Student: The target is a STAS/SEC14 domain-containing protein from Hymenobacteraceae.

Target sequence: MSQLTTAHATMSWREEDSVLIAKWCGAVFSRELKQIAQALLEKTQEFKLNKWFLHLEEMQDIDFQDENWLSTVWLENFLSLPIYKLALIPSQYLDNQMSIEQLIKVAQVMKPLEVQYFTEEQEALSWLNEKANTDPLAYFTQN

Starting minibinder: LDEVLRKFIKDFTPEEQKKNFKKLDEFEARRNAGEMTDEDKAKWKKFVDEVLARAKEVIEARNQ

In silico complex, binder last:
């Protein structure tokens, strides 16, 4: 079974699509957040996944120390992974979403990463599984 | 986030470093005092966006 479940989150991965799917299902305390964040890195590396879908609608407050850890230690490890597409359903809590958006913007400065926000899971998964851009000159010649 | 912004700012010109480190120190002080208003959060977001835009320019100049 390609799934991991914590008290307030689920994670699954599909090697055939090279995608990892993580969904917050309630309030996640600091230890559980670090567990999920670390599992994201470990499963991505173990199964050589290229794409993430993060369903964050129910994600609640991230405390300052966890945000700091995510933007330093965790982010550095994320940048070494082969993730090039990231689909999100944003958190309904504005402070959390602002923090997540800032983290994503830092990542996009440091590596090529396509990011899109969606309101429904089906749309996000459909976008992640699209074939590569049909304009190959723009994709391969941009520097 | 503050730590990663400091790493980016270290690659800016000395004049930019002085300006941006001062702003960052002011935000940190306000945050540590528990005094971040909604207006301060908006200014923080704008500051972060500006630092990241400039960091991207510096990285791109390095890669040409």
């Amino acid at each position: 079974m390609s799934q991991l479940t914590t008290a307030h989150a689920t994670m699954s991965w599909r090697e055939e699509d090279s995608v990892l799917i993580a969904k917050w299902c309630g309030a996640v305390f600091s230890r559980e957040l670090k567990q999920i964040a670390q599992a994201l890195l470990e499963k991505t590396q173990e199964f050589k996944l290229n794409k993430w879908f993060l369903h964050l609608e129910e994600m609640q407050d991230i405390d300052f120390q966890d945000e700091n850890w995510l933007s330093t230690v965790w982010l550095e490890n994320f940048l070494s992974l082969p993730i090039y597409k990231l689909a999100l359903i944003p958190s309904q809590y504005l402070d959390n979403q602002m923090s997540i958006e800032q983290l994503i913007k830092v990542a996009q400065v440091m590596k090529p990463l396509e990011v899109q926000y969606f309101t429904e899971e089906q749309e996000a998964l459909s976008w992640l599984n699209e074939k590569a851009n049909t304009d190959p000159l723009a994709y391969f010649t941009q520097n | 986030l503050d730590e990663v912004l400091r790493k980016f700012i270290k690659d800016f010109t000395p004049e930019e470093q002085k300006k941006n480190f001062k702003k960052l120190d002011e935000f940190e002080a306000r945050r540590n005092a528990g005094e971040m208003t909604d207006e301060d959060k908006a200014k923080w977001k704008k500051f972060v966006d500006e630092v990241l835009a400039r960091a991207k320019e510096v990285i791109e100049a390095r890669n040409q």

All structures and binding effects here are computed, not measured.

Does changing the binder's leucine 1 to isoleucine, aspartate 2 to isoleucine and glutamate 26 to lysine loosen its hold?

Tutor: No, the predicted hold becomes firmer. Ile1 keeps leucine's backbone hydrogen bond to target Ser71 and contact with Gln102, and adds packing against Glu67 and Ser71. Binder positions 2 and 26 make no lasting contact. The binder's Trp44 gains a hydrogen bond to target Gln102, while contacts with target Thr72 and Met98 lapse. All three mutations carry forward into the template, our best design so far.

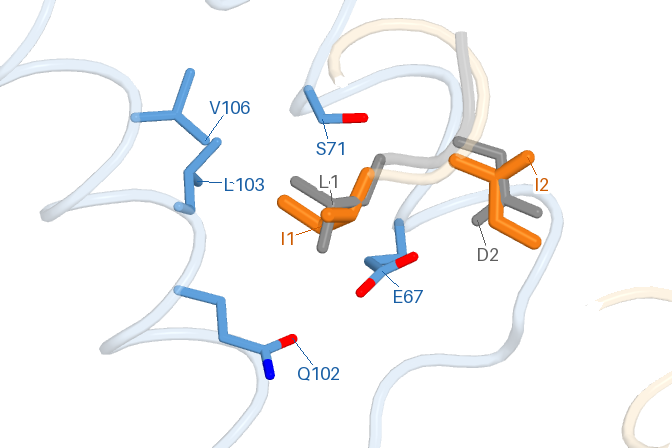
Leucine 1 to isoleucine and aspartate 2 to isoleucine, old side chains gray and new orange, with target Glu67, Ser71 and Gln102 in blue. Only one of the repeated predictions is pictured each time, with dashes for its possible hydrogen bonds; the text goes by what most predictions agree on, which may be fewer bonds.

Student: True or false: against the template, isoleucine 1 to valine, phenylalanine 8 to valine and valine 48 to isoleucine change binding very little.

Tutor: False; predicted binding deteriorates sharply, and no reliable pose emerges. In the template, Phe8 covers the target's hydrophobic Val106, Val109 and Met110, and Val48 meets target Gln102. Valine may be too short to replace the ring, though the other mutations could contribute.

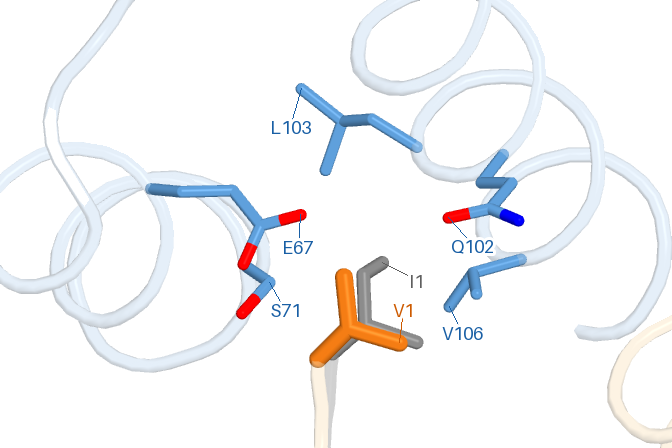
Isoleucine 1 to valine, overlaid on the template's pose, near target Glu67 and Gln102.

Student: With valine 4 to alanine, lysine 23 to glutamate and arginine 30 to lysine, does the variant bind less or more avidly?

Tutor: More avidly, by prediction, so it becomes the template. Ala4 keeps valine's contact with target Val106 and adds Ser71, while binder positions 23 and 30 stay off the interface. Ile1 trades packing on target Ser71 for Leu103, and the backbones of Ile1 and Ile2 gain hydrogen bonds to target Asn68. The smaller alanine plausibly lets the binder's N-terminus settle closer.

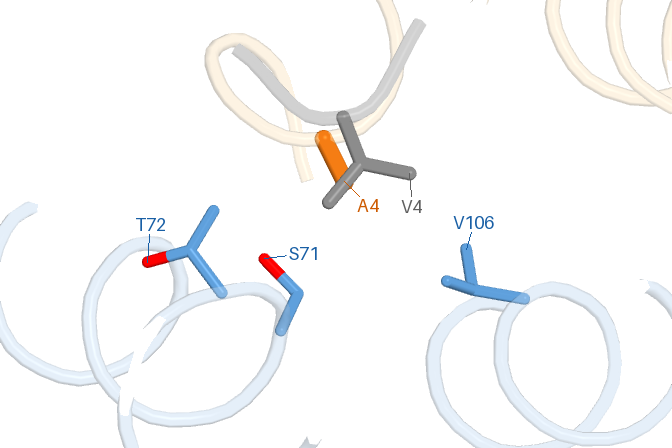
Valine 4 to alanine, with target Ser71, Thr72 and Val106.

Student: Do isoleucine 1 to valine, lysine 41 to arginine and leucine 52 to serine give the target a stronger partner?

Tutor: No, a much weaker one is predicted. Val1 loses target Leu103 and Asn68, Arg41 lacks lysine's salt bridge to target Asp95, and Ser52 keeps target Lys105 but loses Val106 and Val109. A small polar serine probably cannot cover those valines as leucine does.

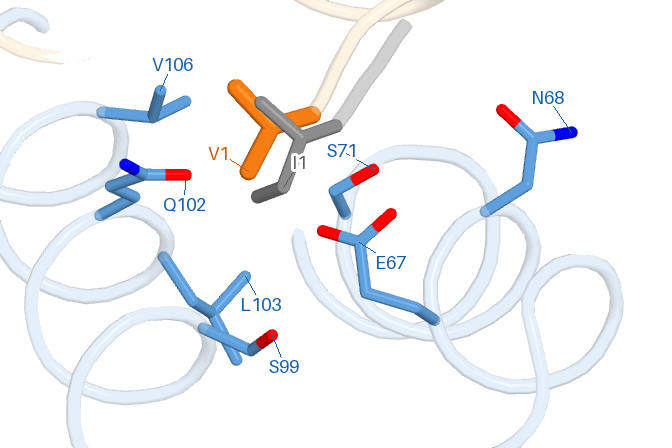
Isoleucine 1 to valine, with target Glu67, Asn68 and Leu103.

Student: Would you expect isoleucine 1 to glutamine, arginine 31 to tryptophan and lysine 56 to tyrosine to help engagement?

Tutor: No, they should hinder it severely. With no dependable pose, the reasons are inferred: glutamine puts a polar group where Ile1 meets target Leu103, and tryptophan cannot reproduce Arg31's salt bridge to target Glu67. The template's Lys56 only grazes target Val109.

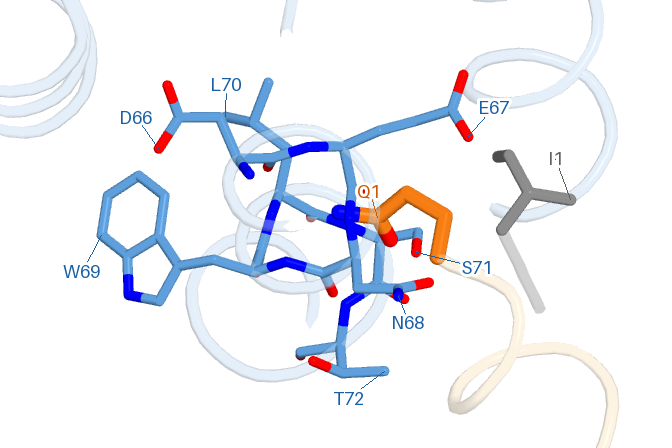
Isoleucine 1 to glutamine, overlaid on the template's pose, near target Glu67, Asn68 and Ser71.

Student: Do isoleucine 1 to histidine, alanine 4 to tyrosine and arginine 31 to leucine reduce the hold?

Tutor: Yes, the predicted hold is greatly reduced, and the binder's placement is uncertain. Two rings may crowd the spot where Ile1 and Ala4 meet target Ser71, and leucine has no charge to offer target Glu67.

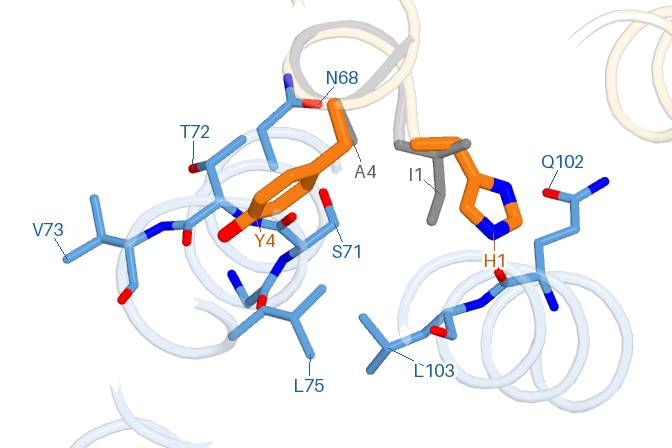
Isoleucine 1 to histidine and alanine 4 to tyrosine, overlaid on the template's pose, near target Asn68 and Ser71.

Student: True or false: isoleucine 1 to valine, alanine 4 to valine and isoleucine 59 to valine make little difference.

Tutor: False; modelled binding deteriorates. Val1 loses target Leu103, Val4 loses target Ser71, and Val59 no longer brushes target Met110. The backbone bonds to target Asn68 disappear, as does Arg31's salt bridge. Even conservative mutations seem able to unseat the N-terminus.

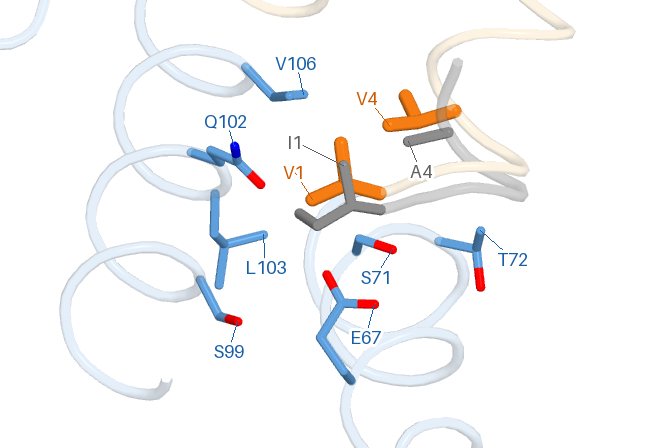
Isoleucine 1 to valine and alanine 4 to valine, with target Ser71, Leu103 and Val106.

Student: Is binding less or more avid with glutamate 3 to aspartate, phenylalanine 8 to leucine and lysine 56 to leucine?

Tutor: Less avid, as computed. Leu8 makes none of phenylalanine's steady contacts, suggesting that this patch needs reach as well as hydrophobicity. Binder residues 2 and 3 lose their backbone bonds to target Asn68, while Leu56 still skims target Val109. A new salt bridge from binder Lys7 to target Glu76 does not compensate.

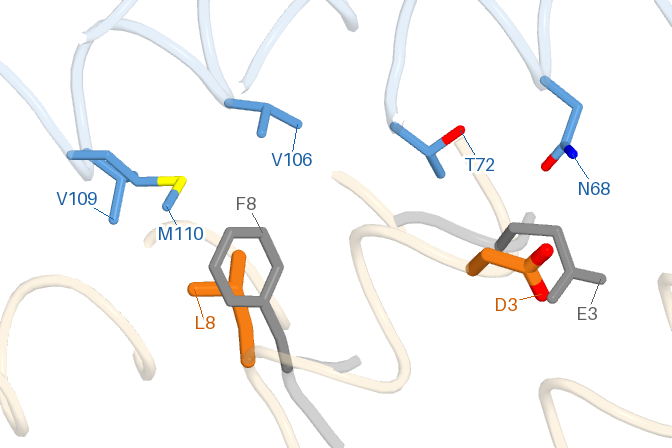
Glutamate 3 to aspartate and phenylalanine 8 to leucine, with target Asn68, Val106 and Met110.

Student: Do alanine 4 to threonine, tryptophan 44 to histidine and aspartate 49 to glutamine make a stronger partner?

Tutor: No, a far weaker one in the prediction, with no trustworthy pose. The template's Trp44 lies against target Met98 and Gln102, and its Asp49 pairs with target Lys105. Histidine offers less surface, glutamine lacks the charge, and branched threonine may crowd position 4.

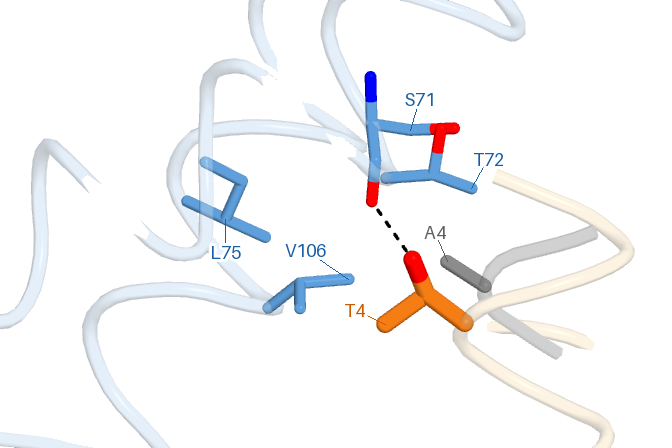
Alanine 4 to threonine, with target Ser71, Leu75 and Val106.

Student: Should isoleucine 1 to alanine, leucine 52 to threonine and isoleucine 59 to valine help engagement?

Tutor: No, they are expected to hinder it greatly. Ala1 retains only the backbone bond to target Ser71. Thr52 touches the same residues as leucine, and Val59 stays peripheral. Binder Arg31 loses its salt bridge, and Trp44 leaves target Met98. New contacts with target Lys105 and Val109 apparently cannot offset these losses.

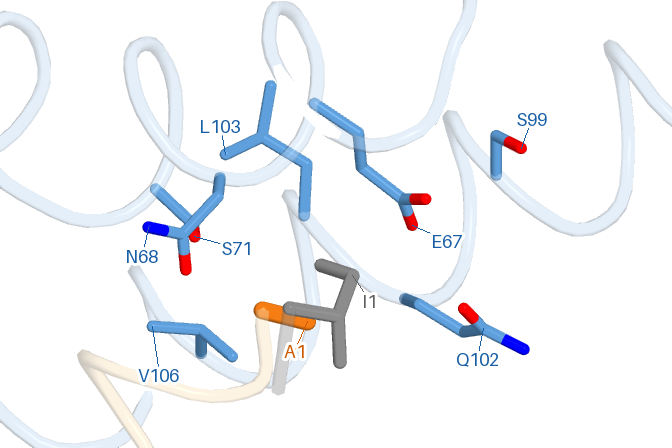
Isoleucine 1 to alanine, with target Ser71, Gln102 and Leu103.

Student: Do isoleucine 1 to methionine, threonine 13 to serine and isoleucine 59 to lysine weaken the hold?

Tutor: Yes, the computed hold falls steeply. Met1 keeps its backbone bonds but exchanges target Glu67 and Leu103 for Val106, and binder residues 2 and 3 let go of target Asn68. Position 13 remains out of contact, while Lys59 gains hydrogen bonds to the target backbone at Val109 and Met110. Isoleucine's shape at position 1 may matter more than those additions.

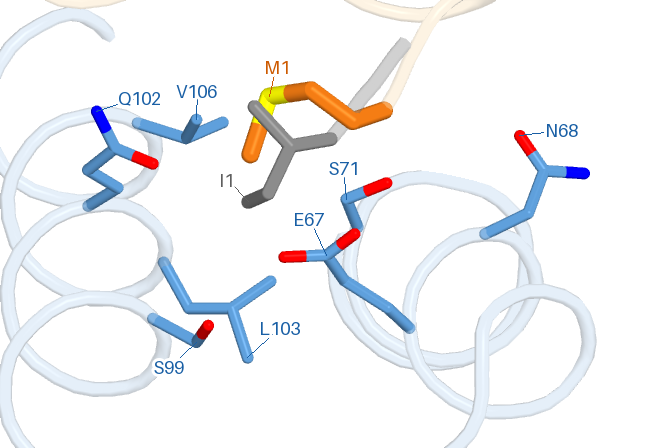
Isoleucine 1 to methionine, with target Glu67, Leu103 and Val106.

Student: True or false: isoleucine 1 to asparagine, phenylalanine 8 to leucine and tryptophan 44 to tyrosine hardly alter binding.

Tutor: False; predicted binding deteriorates badly, leaving no credible pose to inspect. Position 1 turns polar while positions 8 and 44 shrink, which probably erodes packing against target Leu103, Val106 and Met98.

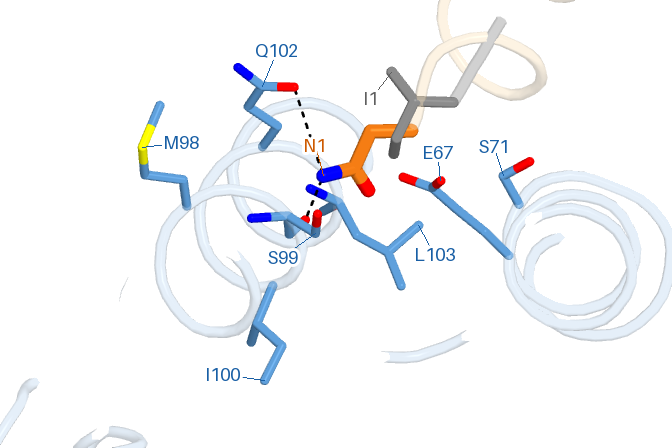
Isoleucine 1 to asparagine, with target Glu67, Gln102 and Leu103.

Student: Does a variant with isoleucine 1 to glycine, aspartate 49 to threonine and leucine 52 to asparagine bind less or more avidly?

Tutor: Far less avidly, by prediction, and it cannot be placed reliably. Glycine has no side chain to pack, threonine cannot form a salt bridge with target Lys105, and asparagine likely suits target Val106 and Val109 poorly.

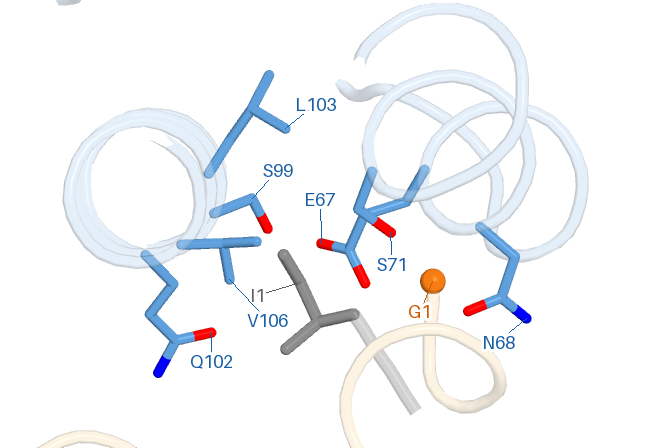
Isoleucine 1 to glycine, overlaid on the template's pose, near target Gln102 and Leu103.

Student: Does the target gain a stronger partner from isoleucine 2 to serine, alanine 4 to phenylalanine and isoleucine 59 to lysine?

Tutor: No, a much weaker one, as modelled. Phe4 reaches target Leu75, Glu76 and Leu79 but leaves Ser71, and binder residues 1 to 3 lose their backbone bonds to target Asn68. Lys59 makes only glancing contact. The ring may pry the N-terminus away, costing more than its new packing provides.

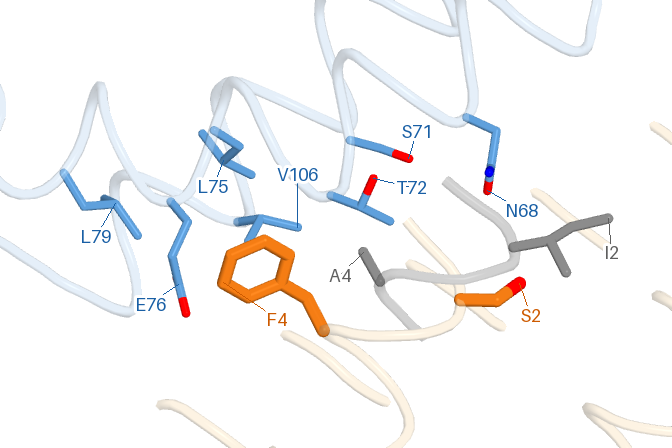
Alanine 4 to phenylalanine and isoleucine 2 to serine, with target Asn68, Leu75 and Leu79.

Student: Would alanine 4 to valine, lysine 41 to arginine and lysine 56 to arginine help engagement?

Tutor: No, they are predicted to hinder it severely. Arg41 keeps the bridge to target Asp95 and adds Met98, and Arg56 now rests on target Val109. But Val4 loses target Ser71, and the backbone bonds to target Asn68 vanish again. That fits crowding at position 4, though the contacts do not explain so large a drop.

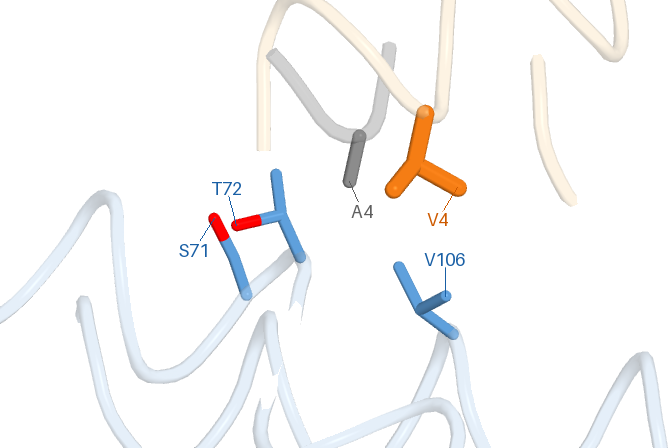
Alanine 4 to valine, with target Ser71, Thr72 and Val106.

Student: Do isoleucine 2 to serine, arginine 31 to valine and alanine 55 to tyrosine reduce the hold?

Tutor: Yes, the expected hold is far poorer, with no convincing pose. The template's Arg31 lies against target Phe64 and pairs with Glu67, and valine has neither its length nor its charge. Tyr55 might also crowd target Val109.

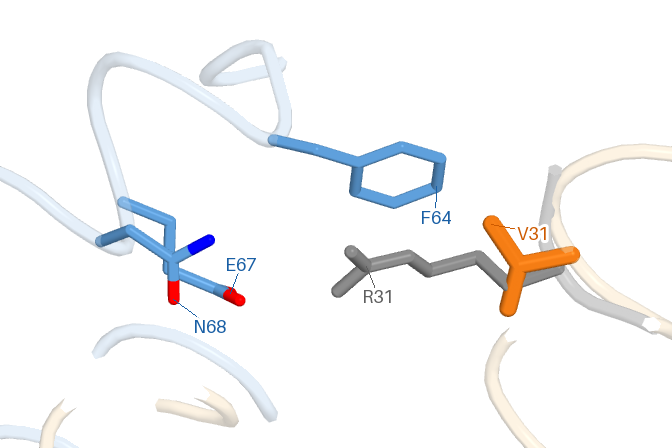
Arginine 31 to valine, overlaid on the template's pose, near target Phe64 and Glu67.

Student: True or false: alanine 4 to valine, phenylalanine 8 to tyrosine and leucine 52 to isoleucine leave binding much the same.

Tutor: False; computed binding deteriorates greatly, and the pose is unresolved. All three template residues meet target Val106, so an added hydroxyl and branching near the backbone may spoil a close hydrophobic fit.

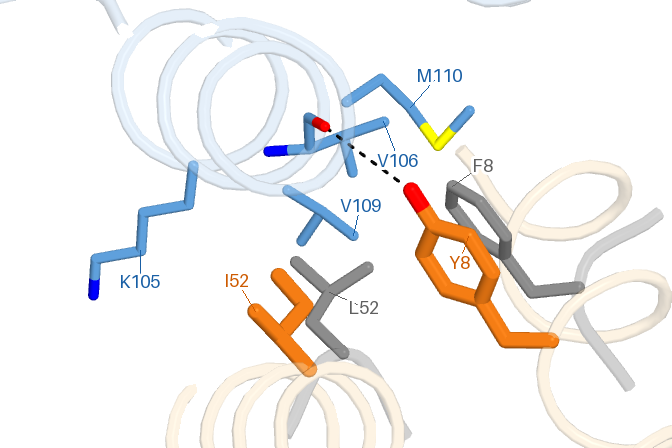
Leucine 52 to isoleucine and phenylalanine 8 to tyrosine, with target Val106, Val109 and Met110.

Student: Do arginine 31 to valine, asparagine 32 to aspartate and leucine 52 to histidine make binding less or more avid?

Tutor: Much less avid in the prediction, with no secure placement. Valine forfeits the bridge to target Glu67, and histidine probably fits target Val106 and Val109 less well than leucine. The template's Asn32 only brushes target Phe64, so its role is unclear.

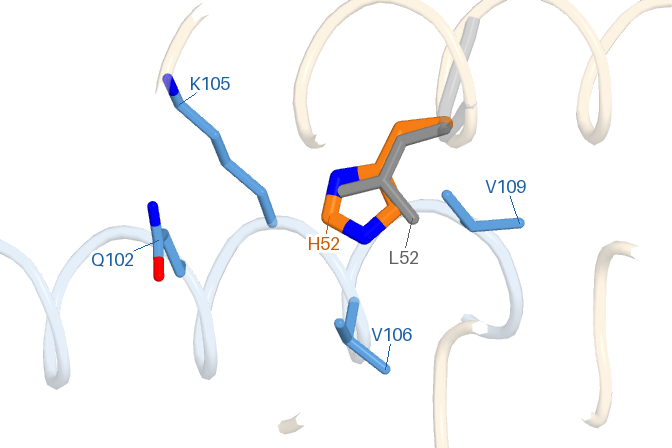
Leucine 52 to histidine, overlaid on the template's pose, near target Lys105, Val106 and Val109.

Student: Which design comes out best?

Tutor: The template, which has a confidently modelled interface and is predicted to bind far better than the start. It carries leucine 1 to isoleucine, aspartate 2 to isoleucine, valine 4 to alanine, lysine 23 to glutamate, glutamate 26 to lysine and arginine 30 to lysine.

Final sequence: IIEALRKFIKDFTPEEQKKNFKELDKFEAKRNAGEMTDEDKAKWKKFVDEVLARAKEVIEARNQ

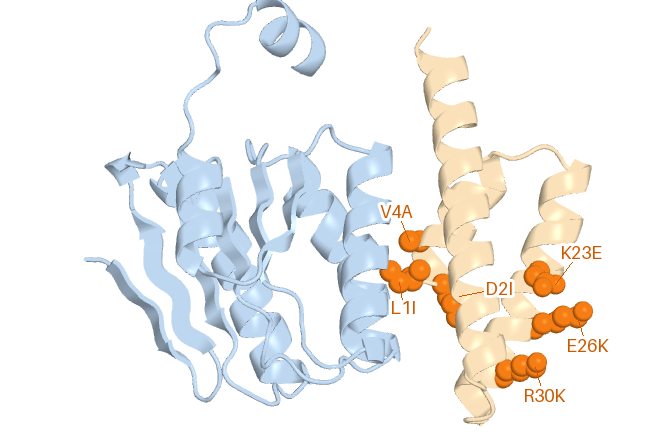
The final complex, target pale blue and binder pale orange, with side chains that differ from the start as orange spheres.

Student: What does this target want from a binder?

Tutor: The mutations come in groups, so each preference is an inference. The predictions favor a closely seated N-terminus: isoleucine at position 1 against target Glu67, Gln102 and Leu103, a small alanine at 4, and backbone hydrogen bonds to target Asn68 and Ser71.

They also favor hydrophobic Phe8 and Leu52 over target Val106 and Val109, and the broad ring of Trp44 on target Met98 and Gln102, with binder Val48 alongside. Around this packing, the binder's Arg31, Lys41 and Asp49 supply opposite charges to target Glu67, Asp95 and Lys105, respectively.

They disfavor smaller, polar or unbranched residues at binder position 1, bulk at 4, shrinking or adding polarity at 8, 44 and 52, and removing the paired charges. Extra peripheral contacts do not appear to repay losing the backbone bonds to target Asn68.